The target is LFW1441_00406, an archaeal protein of the UPF0235 family. Its binding site combines helical surfaces with neighboring loops, mixing small nonpolar residues with charged ones.

Target sequence: MRFVVRVTPNAKETAFFMRDGVFCCRLKAKPLEGKANRELEETLSEALGKKVKIVRGAKSREKTCETDANEDDLKKIFDAGVAEPGQKGQ

Starting nanobody: QVQLQESGGGLVQAGGSLRLSCAVSGISVGTTNMYWYRQAPGKQRELVAIIFKKGRTAYADSAKGRFTISRDNTKNTVYLQMDNLKPEDTAVYYCNASEDGSNYWGQGTQVTVSS

Predicted complex (target, then binder):
């Protein structure tokens, strides 16, 4: 399936949430040399348990991603509005 | 068949602590995203915490700083450590596993926090 995510790089914490019906993600990576794109793909792939690739908008804040993950699994994470703790909680 | 069974709930005074357990069979907690949800009477069920299959964790705002999700892969068990409990934490707590569109739920364990 394909889905759009709005990305905020250079954040203090990684977070997943919904805003105005849009999937939103804060990432710690700086928007340099594809680092934020790699972190987005890795972070979402980990969270969904399926490979996630950016297929459109690599240089945009709004990115189109493709995954074999189920839409319900995607919504489950983003609808809840969760954030990863800093360096503890693992 | 996949089974999830919660335990460790009970009555506790505000400021107290509880540790919930979720015993899992049929799937491995080390290779599956595991979730804690809660539902108070008359409220929608809400996500409290996630442990992702690769070990990262995430929390709802209501749980951050007070609750800790963890797992023991050798016992195939997921835990929720709940500290500094408040009456607002009173709910049935559910363990959940989700993989490839499949959803597995436990029967829940009651947590009651008195003021």
């Amino acid at each position: 399936m394909r889905f759009v995510v709005r990305v905020t790089p250079n954040a203090k914490e990684t977070a997943f949430f919904m805003r105005d019906g849009v999937f939103c993600c804060r990432l710690k990576a700086k928007p340099l040399e594809g680092k934020a794109n790699r972190e987005l793909e890795e972070t979402l792939s980990e969270a969904l348990g399926k490979k996630v690739k950016i297929v459109r908008g690599a240089k945009s804040r709004e990115k189109t991603c493709e995954t074999d993950a189920n839409e319900d699994d995607l919504k489950k994470i983003f609808d809840a509005g969760v954030a990863e703790p800093g360096q503890k909680g693992q | 068949q996949v089974q999830l069974q919660e335990s460790g709930g009970g009555l506790v005074q505000a400021g107290g602590s509880l540790r919930l357990s979720c015993a899992v069979s049929g799937i491995s907690v080390g290779t599956t995203n595991m979730y804690w949800y809660r539902q108070a009477p008359g409220k929608q069920r809400e996500l409290v915490a996630i442990i992702f299959k690769k070990g990262r964790t995430a929390y709802a705002d209501s749980a951050k700083g007070r609750f800790t999700i963890s797992r023991d892969n050798t016992k195939n068990t997921v835990y929720l450590q709940m500290d500094n409990l408040k009456p607002e934490d009173t709910a049935v707590y559910y363990c959940n596993a989700s993989e490839d569109g499949s959803n597995y739920w436990g029967q829940g364990t009651q947590v009651t926090v008195s003021s």

Numbering runs sequentially along each chain, not by an antibody scheme. All structures and changes in binding described here are computed predictions, not experimental observations.

In the starting design, the binder's CDR2 lies against target E46, A47 and G49 and the loop from V82 to P85. CDR1 meets target A47 and K76, while CDR3 makes polar contacts with K50, D73 and K76.

The first design, A58S+Y59F+G101S, is strongly disfavored by the calculation relative to the start. Originally, binder A58 rests against target V82 and E84, while binder Y59 pairs its backbone with A83 and leans on P85. The variant cannot be placed reliably on the target, and the substitutions' separate effects are unknown.

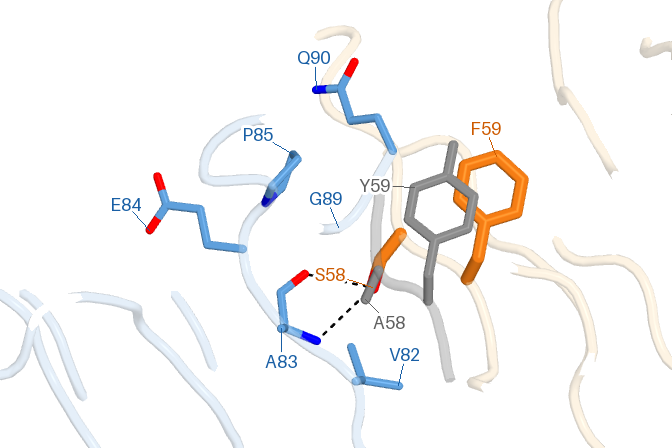
A58S and Y59F near target V82, A83, E84 and P85, with old side chains gray, new ones orange and target residues blue. Only one of the repeated predictions is pictured each time, with dashes for its possible hydrogen bonds; the text follows the consensus of the predictions, so the two can differ.

Y35R+K53R+G101R is also heavily disfavored. In the start, binder Y35 lies against target K76, and binder K53 against G49. Arginine at 35 might repel K76, but the new contacts are too uncertain to confirm this.

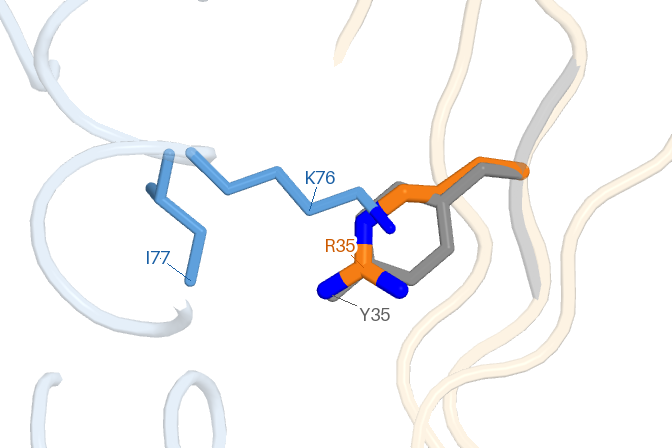
Y35R beside target K76 and I77, with the variant overlaid on the earlier pose.

K53H alone fares far worse than the start in the calculation. A short ring replaces the flexible CDR2 lysine that touched target G49. Lost reach or charge may matter, although no dependable pose emerges to show how.

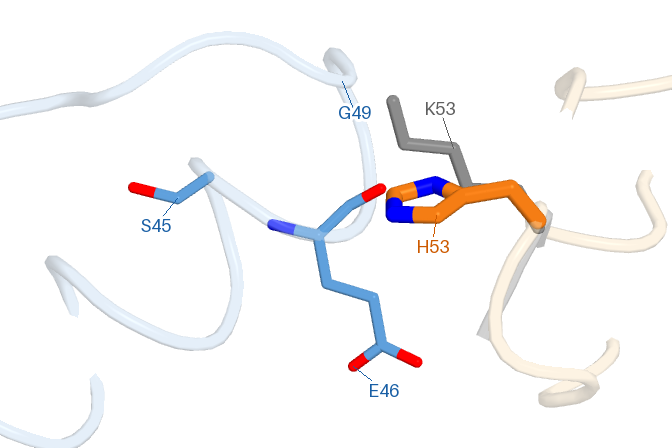
K53H near target S45, E46 and G49.

The calculation strongly disfavors G101N. This CDR3 glycine only grazes target N70 and D73, and the variant's placement is uncertain, so contacts do not explain the result.

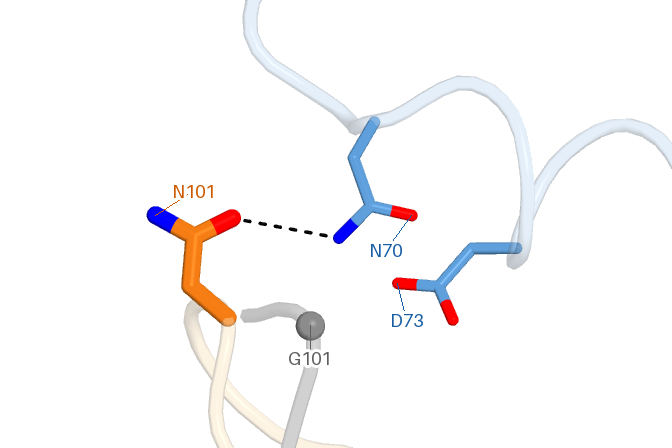
G101N near target N70 and D73.

Y35W+F52H+G101Y is disfavored by a wide margin. It enlarges the binder's ring against target K76, puts a more polar ring against A47, and adds bulk to CDR3. Without a trustworthy pose, crowding and lost nonpolar contact both remain possible causes.

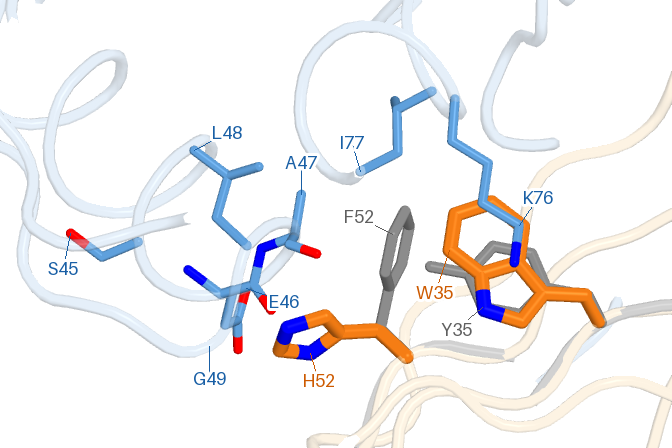
F52H and Y35W near target E46, A47, K76 and I77, with the variant overlaid on the earlier pose.

With T57N+D100G+G101A, the design is again strongly disfavored. Binder T57 in CDR2 merely brushes target E84 and P85, whereas D100 in CDR3 forms a salt bridge with target K50. Glycine cannot keep that bridge, which may contribute, but the variant's binding mode is unresolved.

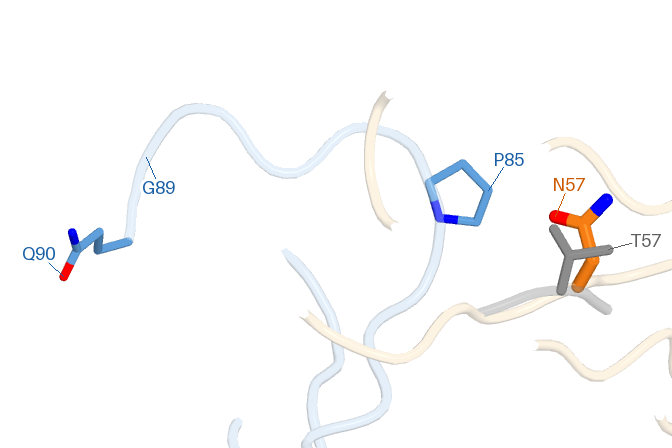
T57N near target P85, G89 and Q90.

The calculation weighs heavily against Y35W+K54E+G101S. Binder K54 lies against target E46, so reversing its charge could bring two acids together. That remains an inference, since the pose is unreliable and the other substitutions may share responsibility.

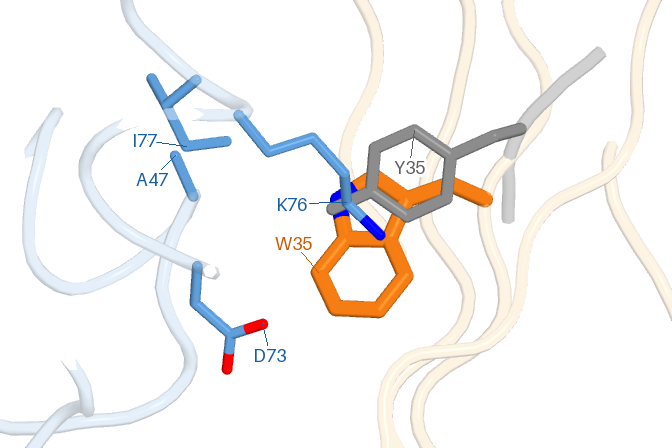
Y35W among target A47, D73, K76 and I77.

N103D is disfavored, though less severely. The binder's CDR3 asparagine hydrogen-bonds to target K76. Aspartate might seem a natural partner for lysine, but it yields no convincing pose, and the original contact does not explain the decline.

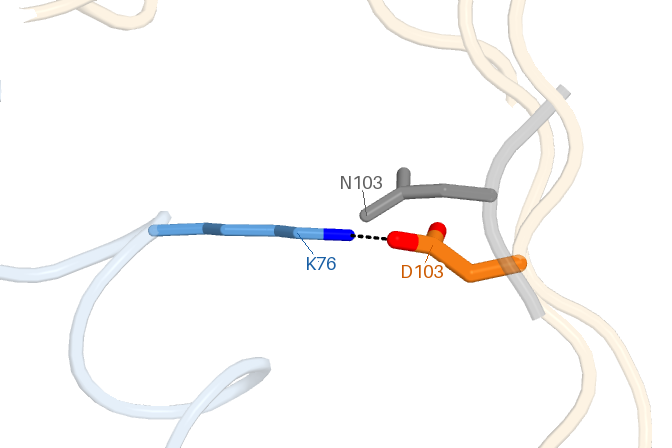
N103D beside target K76.

Y35M+T57G+S98D is strongly disfavored. It removes the binder's ring from target K76, makes CDR2 more flexible, and places an acid where binder S98 hydrogen-bonded to target D73. Repulsion from D73 is plausible, although the arrangement of the variant is uncertain. The start remains the best design so far.

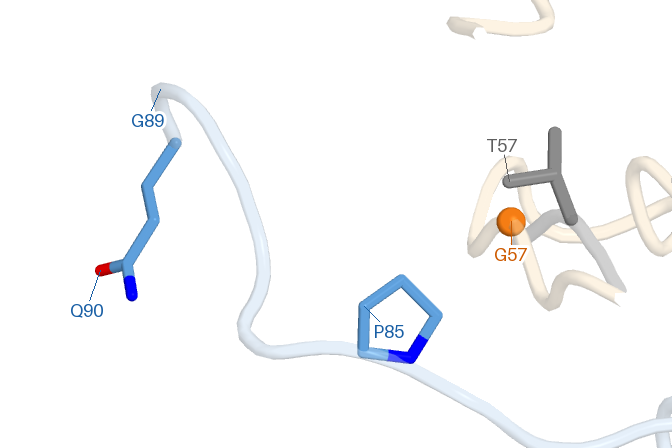
T57G near target P85, G89 and Q90.

A58F+S98R+G101N is strongly favored by the calculation and becomes the best design so far. Where alanine reached only target V82 and E84, binder F58 also contacts T14, F16, T43 and A83, apparently filling space between loops, strand and helix. Binder R98 replaces serine's hydrogen bond to target D73 with a salt bridge and packing, while N101 just skims target K50.

The pose also shifts. Binder Y35 leaves target K76 to lie against A47 and hydrogen-bond to its backbone. Binder N33 moves its hydrogen bond from the backbone of A47 to that of E46, and binder L47 loses contact with A80. The contacts suggest F58 and R98 as contributors, especially as G101N alone was disfavored, but this design isolates neither. All three substitutions are carried forward.

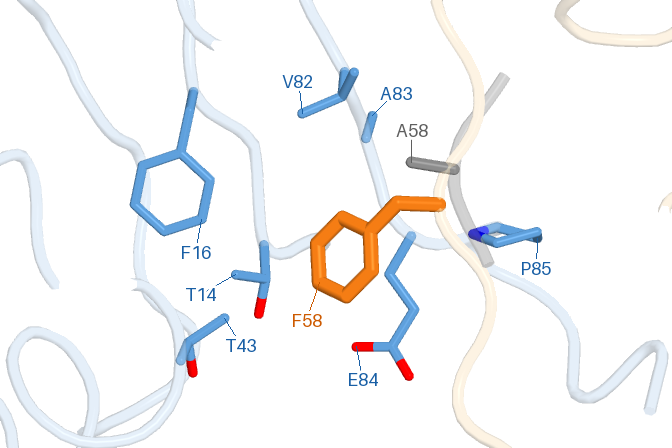
A58F among target T14, F16, T43 and V82 through P85.

On this new background, R98Y is heavily disfavored. The binder's tyrosine lies against target K50, giving up the salt bridge to D73. The pose moves, separating binder L47 from target I77, F58 from T43, and A60 from A80. The charge pair therefore seems to help hold the wider interface in position.

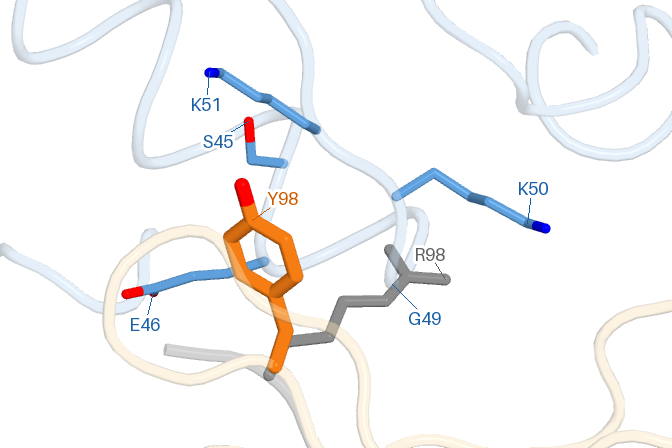
R98Y near target G49, K50 and K51, with the old binder overlaid on the new pose.

The calculation favors D100Q, which joins the best design so far. In the current pose, binder residue 100 hydrogen-bonds to target K50 through its own backbone, both before and after substitution. That may be why the acid is dispensable, but the unchanged contact does not explain the gain.

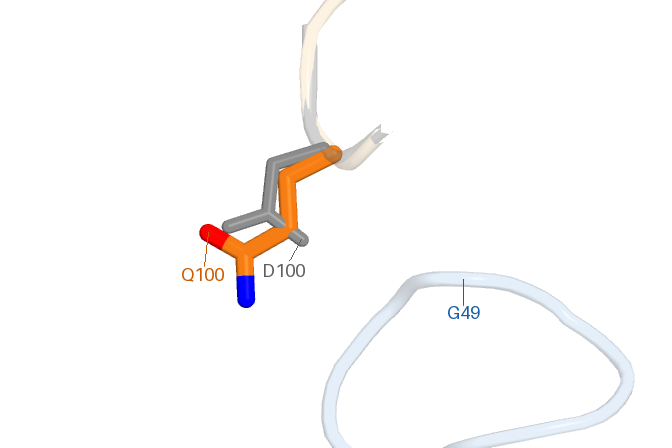
D100Q near target G49.

F52Q is disfavored by a large margin. The binder's CDR2 phenylalanine covers target T43, E46 and A47, whereas glutamine retains only E46. A broad nonpolar ring probably suits this helical surface better than a flexible amide.

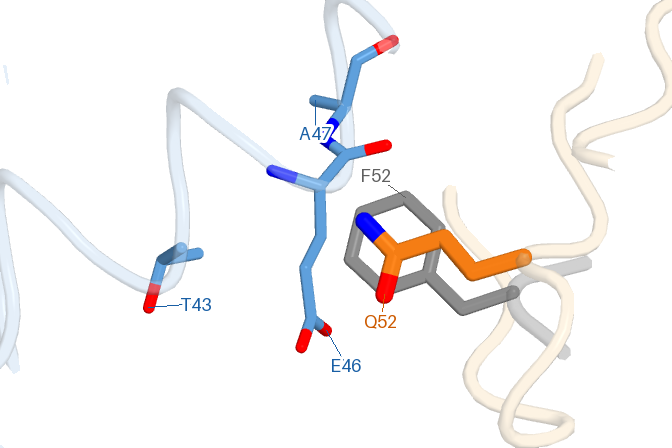
F52Q against target T43, E46 and A47.

F58I, too, is strongly disfavored. In the best design so far, the binder's ring touches target T14, T43, V82, A83 and E84, while the isoleucine variant has no reliable placement. Hydrophobicity alone appears insufficient, perhaps because the shorter, branched side chain cannot span the same space.

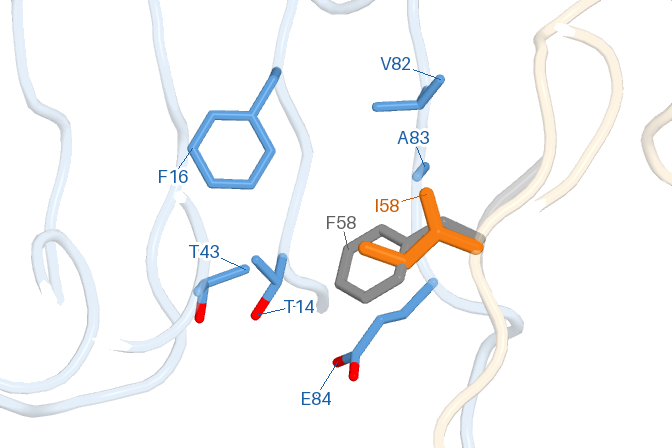
F58I among target T14, F16, T43, V82, A83 and E84.

N33L is favored by the calculation and is carried forward. The CDR1 residue gives up its hydrogen bond to the backbone of target E46, and leucine makes only glancing contact with E46 through G49. Meanwhile, binder R56 gains a salt bridge to E46. The benefit may thus be indirect, arising from a small adjustment around that glutamate.

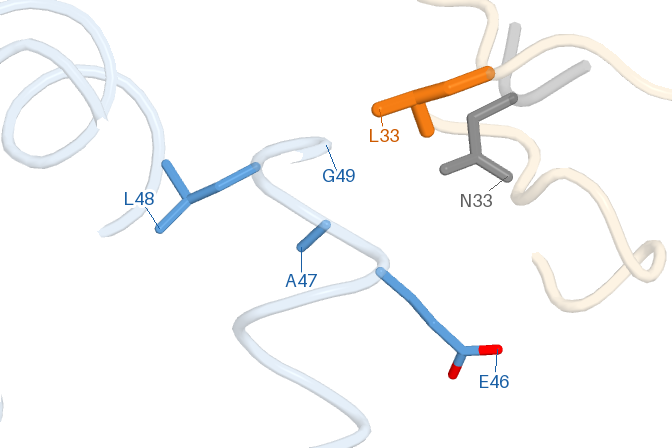
N33L beside target E46, A47, L48 and G49.

Made by itself on this improved design, T57G is disfavored. Both residues sit at the fringe of target A83 through P85. Elsewhere, binder I50 gains contact with target A47, but binder F58 loses F16. Threonine may steady the CDR2 backbone that presents the neighboring ring.

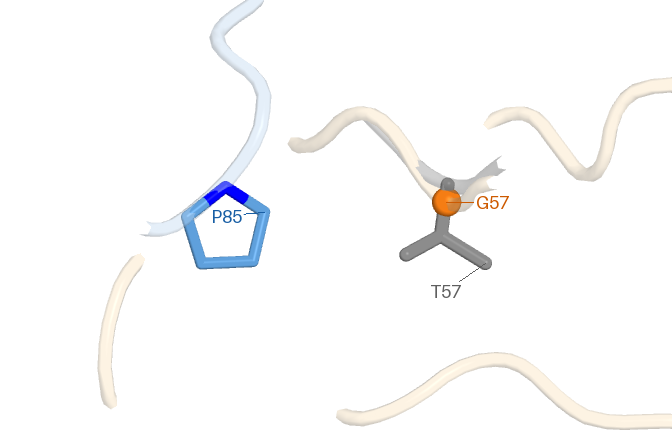
T57G near target P85.

The calculation strongly disfavors F58L. The binder's leucine keeps contact with target V82, A83 and E84 but no longer reaches T14, F16 or T43, and binder F52 also parts from T43. As with isoleucine, an aliphatic side chain seems unable to replace the ring's length and flat face.

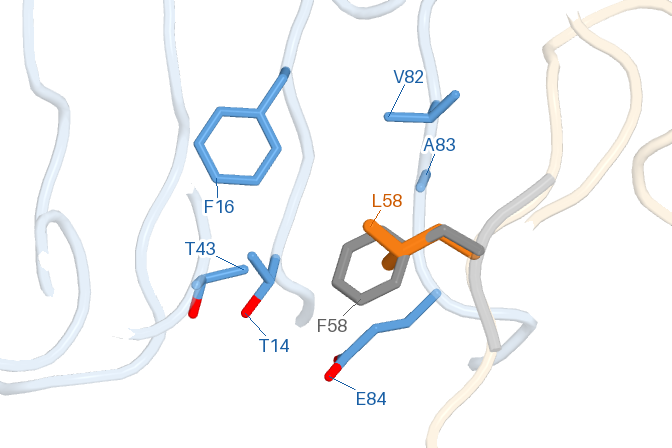
F58L among target T14, F16, T43, V82, A83 and E84.

The best design overall is N33L+A58F+S98R+D100Q+G101N, which is strongly favored over the start and has a confidently predicted interface.

Final sequence: QVQLQESGGGLVQAGGSLRLSCAVSGISVGTTLMYWYRQAPGKQRELVAIIFKKGRTFYADSAKGRFTISRDNTKNTVYLQMDNLKPEDTAVYYCNAREQNSNYWGQGTQVTVSS

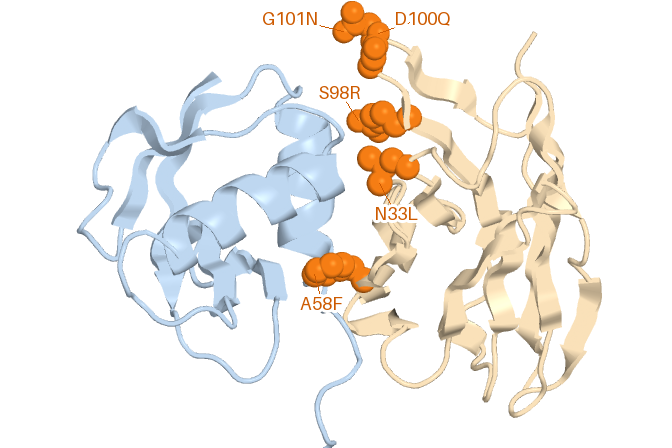
The whole final complex, with the target pale blue, the binder pale orange and side chains that differ from the start as orange spheres.

Against this target, the predictions favor an aromatic center in CDR2. Binder F52 covers the helix at target T43, E46 and A47, while binder F58 reaches from the target's V82 loop to T14, F16 and T43. Complementary charges surround them: binder R98 pairs with target D73, R56 with E46 and E84, and K64 with E13.

The framework adds packing, with binder Y37 and L47 against the helix bearing target K76. Binder Y59 and D61 form backbone hydrogen bonds along target A80 to A83, and binder Y35 bonds to the backbone of A47. Leucine is preferred to asparagine at binder position 33, and glutamine to aspartate at 100, whose backbone joins N101 in engaging target K50.

The predictions argue against leucine or isoleucine at binder position 58, glutamine at 52, tyrosine at 98 and glycine at 57. K53H and N103D are also disfavored, although they were tried only on the starting design.